# Design review: a minibinder against a MazG-like family protein

The site on this MazG-like family protein posed a problem of mixed chemistry. Its largely helical surface placed aliphatic and aromatic side chains beside acids, lysines and hydroxyl groups. Covering nonpolar surface generally favors association, but polar groups stripped of water need new partners.

Target sequence: MPNVPKDLDVAKRAKVIEWLKTEVIDQVSRLFKALWEGSTARVGDSLASLIMSSYILGRRLGLPYRELDDLLLEKLRKHKQEGHQLEEWYQDISALEEHMRKR

Starting minibinder, 90 residues: DDDDDDDDDDDEEDIEEEVFFMLFLYKFLRRLIKVFRESVKESENEERKKYIEEKVDESEKYMKKFVKRAFGKAGVPDPEEIFRIFDKLD

This is the structural model for those sequences.
């Protein structure tokens, strides 16, 4: 039998994507304003909101939280292997990788 | 003899690293702007399209102000020329 509900899935994904565009740009705008103002508390709040929104969007689109964590770990390994300026200067890639593995 | 003030974070290397980080963020913002503008072409909601474009412009404004302030502290003589170069790179 053909898959009848495909149009409904497309409509739901489109609405989630449109909601995400608004949410992400709002938090990006807040982040840059907080950087200009020097508010470390608001920078942290905006970053936490962006992280939360990313996980929830992934889940709404069928990407479980664990799979997003695995993708992040793989991205960190690739950037470390390819040579990343933040890793060379600060070891930030290695520090985040270690943090993710200990969760 | 070299007396390092380990208790003090007022290091010239911190200023140079801040400028690099701001340039990294500026490049990231330009990529993000490009993504949002491409996806806005697909939107059927004109009010949301206008809202996203306004927030993109607002984000660019604050990032340029922040980067310009950091370049001024580092003694960069013409930070606006740097923005023009990056804008031309597409």
């Amino acid at each position: 039998m053909p898959n009848v509900p495909k149009d409904l899935d497309v409509a739901k994904r489109a609405k989630v994507i449109e909601w995400l565009k608004t949410e992400v740009i709002d938090q990006v705008s807040r982040l840059f304003k907080a950087l200009w103002e020097g508010s470390t508390a608001r920078v942290g709040d905006s970053l936490a909101s962006l992280i939360m929104s990313s996980y929830i969007l992934g889940r709404r689109l069928g990407l479980p939280y664990r799979e997003l964590d695995d993708l992040l770990l793989e991205k960190l390994r690739k950037h470390k292997q390819e040579g990343h300026q933040l890793e060379e200067w600060y070891q930030d890639i290695s520090a985040l990788e270690e943090h993710m593995r200990k969760r | 003899d070299d007396d390092d003030d380990d208790d003090d974070d007022d290091d010239e290397e911190d200023i140079e690293e801040e400028v690099f980080f701001m340039l990294f963020l500026y490049k990231f913002l330009r990529r993000l702007i490009k993504v949002f503008r491409e996806s806005v072409k697909e939107s059927e909601n004109e009010e949301r399209k206008k809202y996203i474009e306004e927030k993109v412009d607002e984000s660019e404004k604050y990032m340029k102000k922040f980067v310009k302030r950091a370049f001024g502290k580092a003694g960069v003589p013409d930070p606006e020329e740097i923005f023009r170069i990056f804008d031309k790179l597409d």

All structures and binding outcomes here were computed predictions, and none was measured. Each variant was made from the running best and compared with it.

1. In terms of binding the target, L32I+F36H+S39A+R69H was predicted to make the binder inferior to the starting design. In binder helix 1, the changes moved a side-chain branch, made an aromatic position more polar and removed a hydroxyl; in helix 2, they replaced a long cation with histidine. Neither design could be placed reliably on the target, so contacts did not explain the loss.

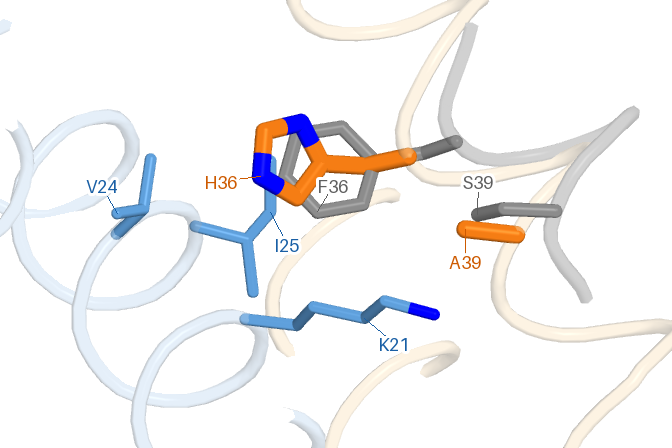
Binder changes F36H+S39A are shown with target Lys21, Val24 and Ile25, with old side chains gray, new ones orange and target residues blue. Dashes in these pictures mark polar contacts in a single prediction; the text counts only contacts that most of the models share.

2. Binding-wise, the I52G+K55Q variant was modelled as impaired. Its position on the target was also uncertain. Glycine may have destabilized binder helix 2, but that effect could not be separated from the loss of the lysine charge.

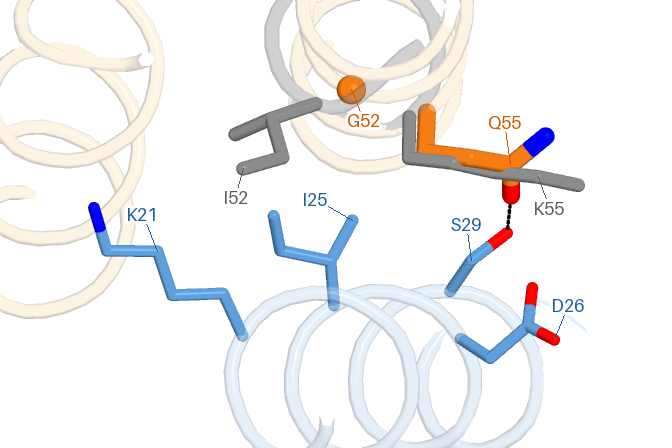
Binder changes I52G+K55Q are shown with target Lys21, Ile25, Asp26 and Ser29.

3. When Y51H+K65L was introduced, the predicted complex was about as tight as before. This model did give interpretable contacts along binder helix 2: His51 hydrogen-bonded to target Asp26, and Leu65 lay against target Trp36. Both pairings were chemically reasonable, but they brought no clear advantage and the variant was not kept.

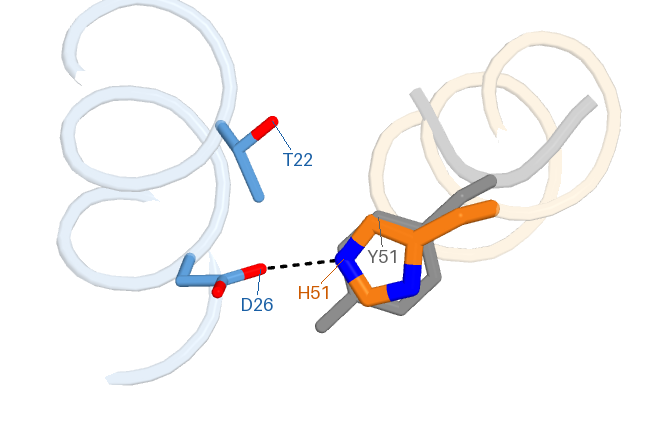
Binder change Y51H is shown with target Thr22 and Asp26.

4. L32N+S59M was flagged for a possible loss of predicted affinity. It put a polar amide in place of a leucine in binder helix 1 and a long nonpolar chain in place of a serine in helix 2. With no dependable binding geometry, the cause remained open.

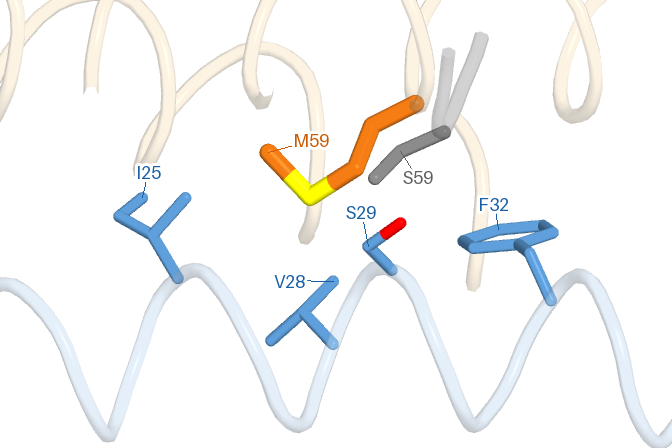
Binder change S59M is shown with target Ile25, Val28, Ser29 and Phe32.

5. For the binder in complex with the target, E17V+K55I was computed to be affinity-reducing. Each binder helix traded a charged residue for a beta-branched, nonpolar one. The added hydrophobicity produced no settled interface to interpret, and the starting design remained the running best.

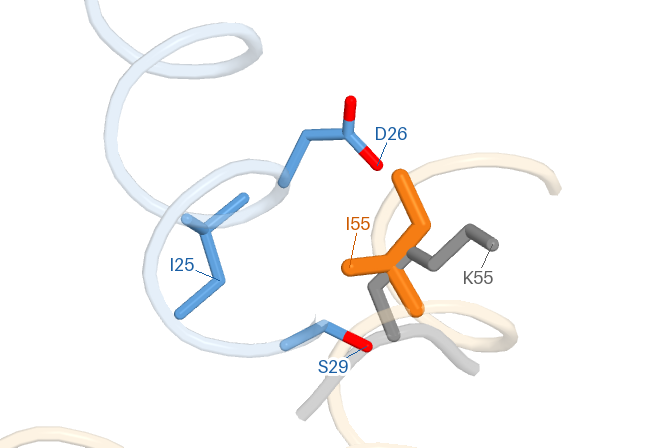
Binder change K55I is shown with target Ile25, Asp26 and Ser29.

6. When S39I+I52R was introduced, predicted binding was greatly improved, and the variant became the running best. The binder now took a defined position. Its Ile39, in helix 1, rested against target Lys21. Its Arg52, in helix 2, formed a salt bridge with target Glu18, hydrogen-bonded to that residue's backbone and to target Thr22, and lay against target Ile25. Arginine plausibly suited this mixed patch because it pairs a nonpolar stem with a charged, hydrogen-donating tip, although neither change was tested alone.

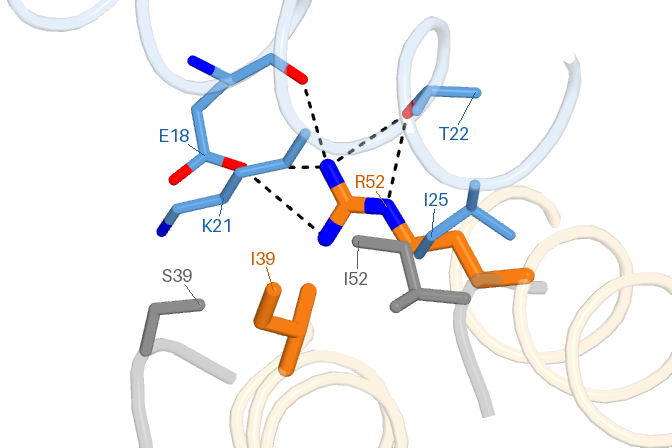
Binder changes S39I+I52R are shown with target Glu18, Lys21, Thr22 and Ile25.

7. In terms of predicted binding, R69I made the binder inferior to the running best. Arg69, in binder helix 2, had leaned on target Trp36 and hydrogen-bonded to its backbone, whereas isoleucine only grazed that residue. The shorter side chain probably lacked both the reach and the donor group for this spot.

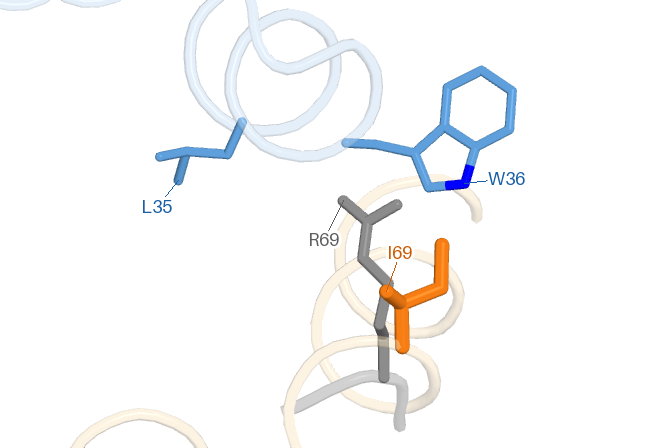
Binder change R69I is shown with target Leu35 and Trp36.

8. Binding-wise, the Y51M variant was predicted to be severely impaired. Binder Tyr51 had covered target Thr22 and Asp26 and hydrogen-bonded to the aspartate. With methionine there, the whole binder lost its defined placement, suggesting that a flexible chain could not stand in for the flat, rigid side chain.

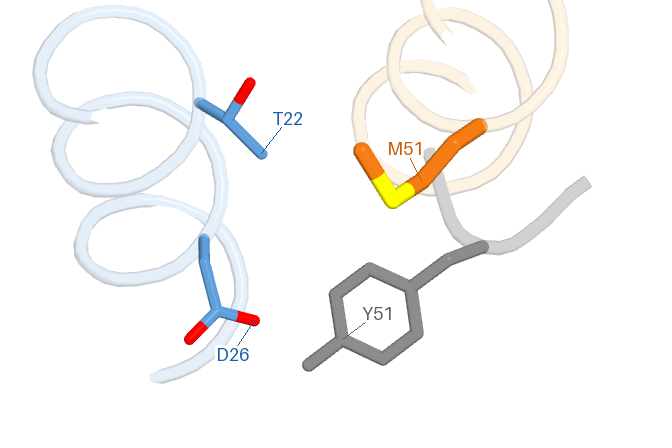
Binder change Y51M is shown with target Thr22 and Asp26.

9. When K55G+K65Q was introduced, the modelled complex was much weaker. In binder helix 2, Lys55 had sat near the similarly charged target Lys33, and Lys65 had touched target Trp36. The variant had no reliable placement. Any relief of repulsion was apparently outweighed, perhaps by a looser helix or by poorer contact with the tryptophan.

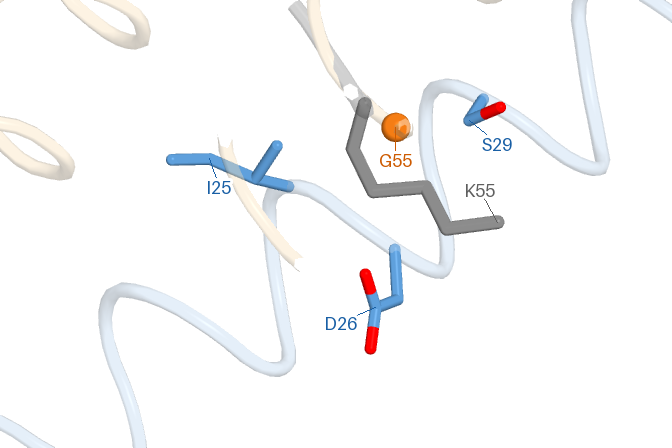
Binder change K55G is shown with target Ile25, Asp26 and Ser29.

10. Y51R+S59T was flagged for a possible large loss of computed affinity. It removed the binder's ring beside target Thr22 and Asp26. It also added a branch at binder Ser59, which had nestled against target Ser29 and hydrogen-bonded to its backbone. The binding geometry became uncertain; given Y51M, losing the tyrosine may have been enough.

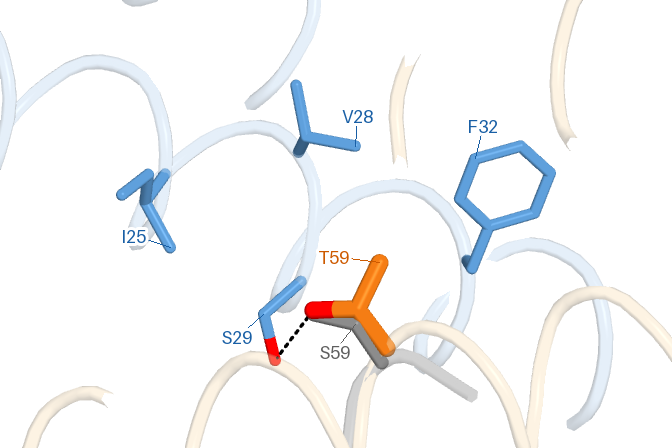
Binder change S59T is shown with target Ile25, Val28, Ser29 and Phe32.

11. In the modelled complex, R69E was an affinity-reducing change. Binder Glu69 still lay against target Trp36, and binder Phe21 gained contact with target Leu86, but the hydrogen bond to the tryptophan backbone was gone. Together with R69I, this suggested that arginine's donor group or positive charge mattered beyond simple contact.

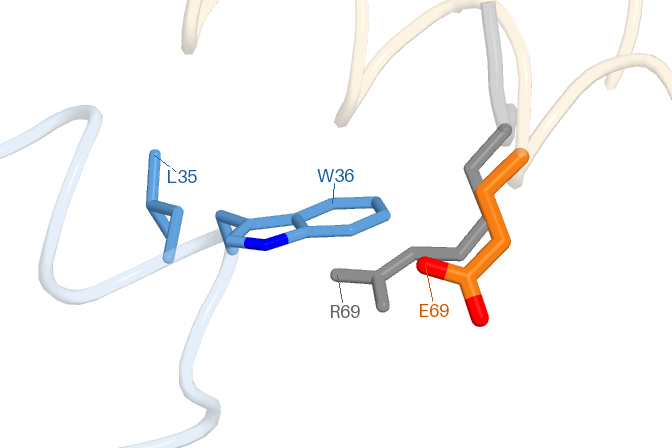
Binder change R69E is shown with target Leu35 and Trp36.

12. When K55N+M63I was introduced into the running best, predicted binding was greatly weakened. Binder Met63, in helix 2, had contacted target Phe32, while binder Lys55 had been near target Lys33. The variant could not be docked with confidence. Asparagine's low helix preference or isoleucine's branching close to the backbone could have contributed.

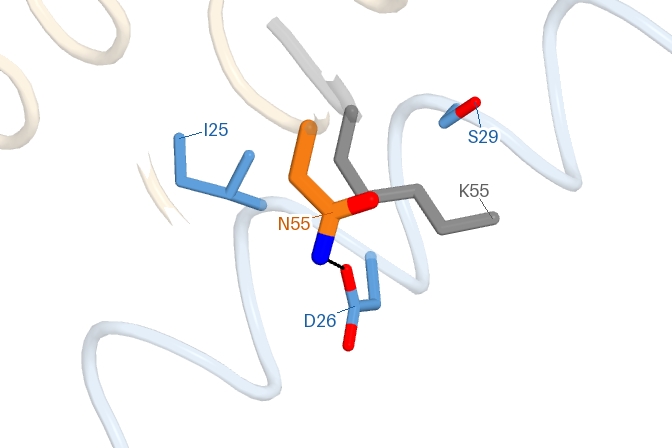
Binder change K55N is shown with target Ile25, Asp26 and Ser29.

13. For binding the target, E17V+L29F+I39Y+Y51K was predicted to be far inferior to the running best. In binder helix 1, Glu17 had touched and hydrogen-bonded to target Trp89, Leu29 had met target Phe32, and Ile39 had met target Lys21. No trustworthy interface remained. Removing binder Tyr51 was again a plausible cause, so the other changes could not be judged individually.

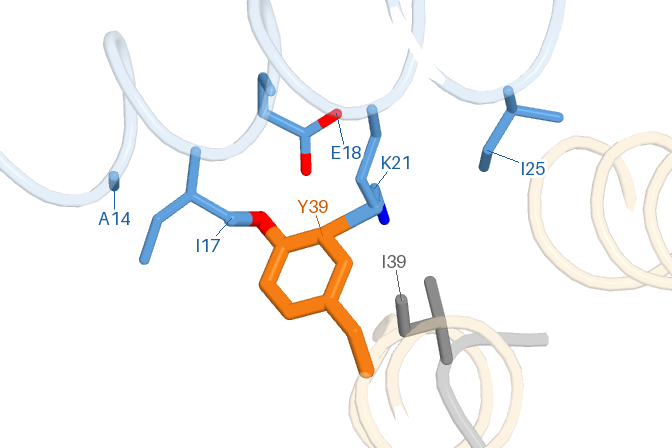
Binder change I39Y is shown with target Ala14, Ile17, Glu18, Lys21 and Ile25.

14. Binding-wise, the M63L variant was modelled as improved, and it became the running best. Binder Leu63 kept the contact with target Phe32. Elsewhere, binder Phe21 reached target Leu86, while binder Val56 lost touch with target Ile25. Leucine favors helices and is less flexible than methionine, so it may have presented a better-ordered surface to the aromatic ring.

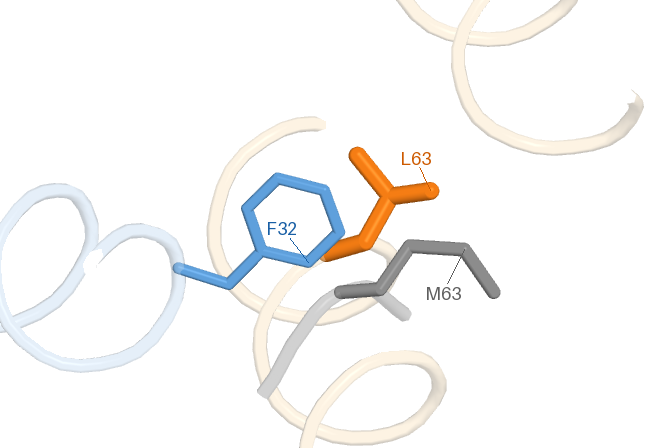
Binder change M63L is shown with target Phe32.

15. When S59A was introduced, the complex was essentially no different in predicted strength. Binder Ala59 gave up the hydrogen bond to the backbone of target Ser29 but fitted against that residue and target Phe32, and binder Val56 regained target Ile25. The hydrogen bond seemed dispensable, or else packing compensated for it. Serine was retained.

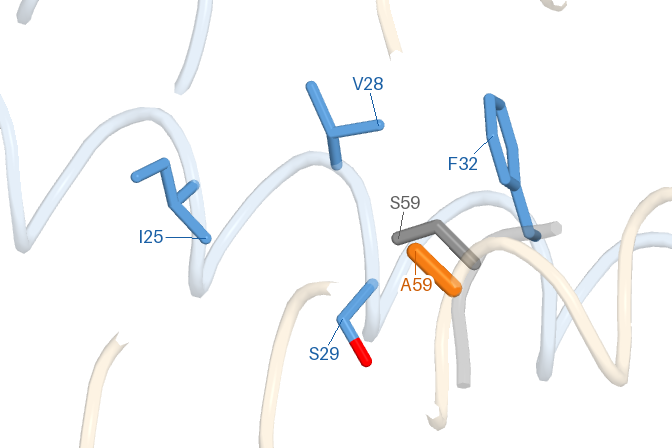
Binder change S59A is shown with target Ile25, Val28, Ser29 and Phe32.

16. D1N+K65L was flagged for a possible gain in predicted affinity and was carried forward. Binder residue 1, in a loop, made no persistent target contact in either form. Binder Leu65 lay against target Trp36, as lysine had, and plausibly gave the indole a better nonpolar partner. K65L was never isolated, however, and had brought no clear gain alongside Y51H in the starting design.

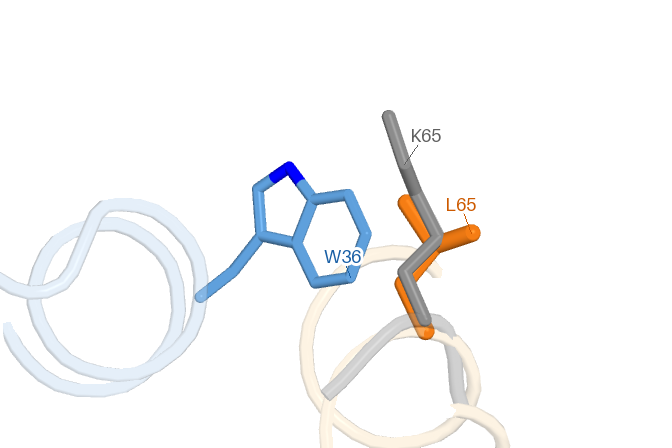
Binder change K65L is shown with target Trp36.

17. In complex with the target, the F20V+L29F+Y51F+F66M variant was computed to be affinity-enhancing, and all its changes were kept. In binder helix 1, Val20 held on to target Trp89 but no longer reached target Gln85, and Phe29 set an aromatic ring against target Phe32. In helix 2, Phe51 covered target Thr22 and Asp26 without the former hydrogen bond, while Met66 touched target Phe32 as well as Leu35 and Trp36. Binder Lys55 gained packing and a salt bridge with target Asp26, and binder Leu32 lost contact with target Val28. The salt bridge may have compensated for the missing tyrosine hydroxyl, but no single change could be credited.

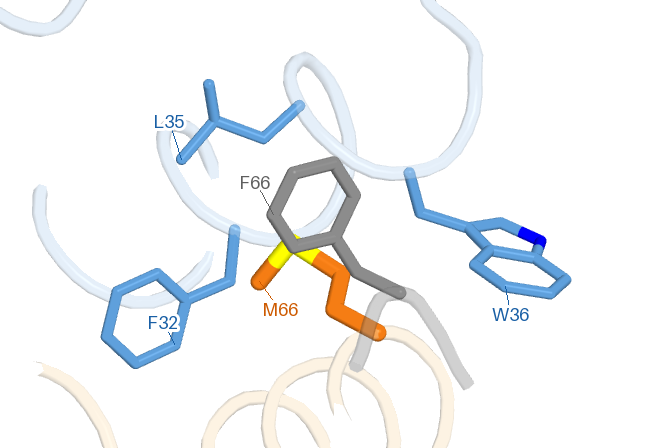
Binder change F66M is shown with target Phe32, Leu35 and Trp36.

Variant 17 was the best design overall, carrying D1N+F20V+L29F+S39I+Y51F+I52R+M63L+K65L+F66M. It was predicted to bind far better than the start, with a confidently modelled interface.

Final sequence: NDDDDDDDDDDEEDIEEEVVFMLFLYKFFRRLIKVFREIVKESENEERKKFREEKVDESEKYLKLMVKRAFGKAGVPDPEEIFRIFDKLD

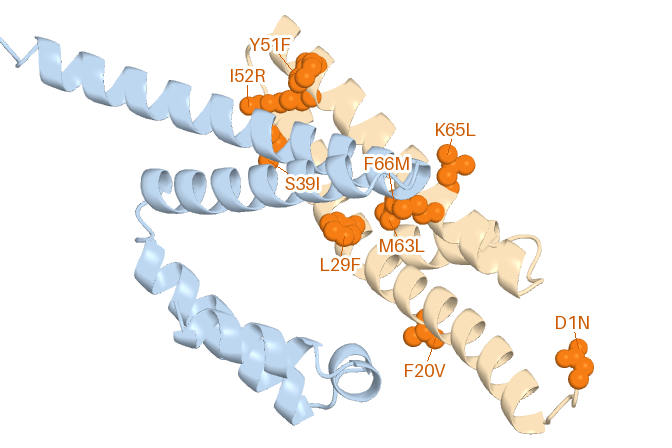
The whole final complex is shown with the target pale blue, the binder pale orange and side chains that differ from the start as orange spheres.

The predictions favored nonpolar cover over target Phe32, Leu35 and Trp36, supplied by binder Phe29, Tyr62, Leu63, Leu65 and Met66. Among these, only Leu63 had its benefit isolated. Binder Arg69 bordered this patch with a hydrogen bond to the target backbone. Further along the site, binder Phe36 covered target Val24, Ile25 and Val28. Binder Val20 and Glu17 met target Trp89, and the glutamate also hydrogen-bonded to target Tyr90.

On the polar stretch, the favored design matched target acids with long cations: binder Arg52 with target Glu18, and binder Lys55 with target Asp26. Binder position 51 appeared to need an aromatic ring, with the hydroxyl optional in the final setting. Target Ser29 was met by a hydrogen bond from binder Glu58 and by a small residue at binder position 59, where serine and alanine fared alike.

The predictions argued against a flexible, nonaromatic chain at binder position 51 and against isoleucine or glutamate at 69. Glycine in helix 2, larger residues at 59 and replacement of binder Lys55 also accompanied predicted losses, though always alongside other changes.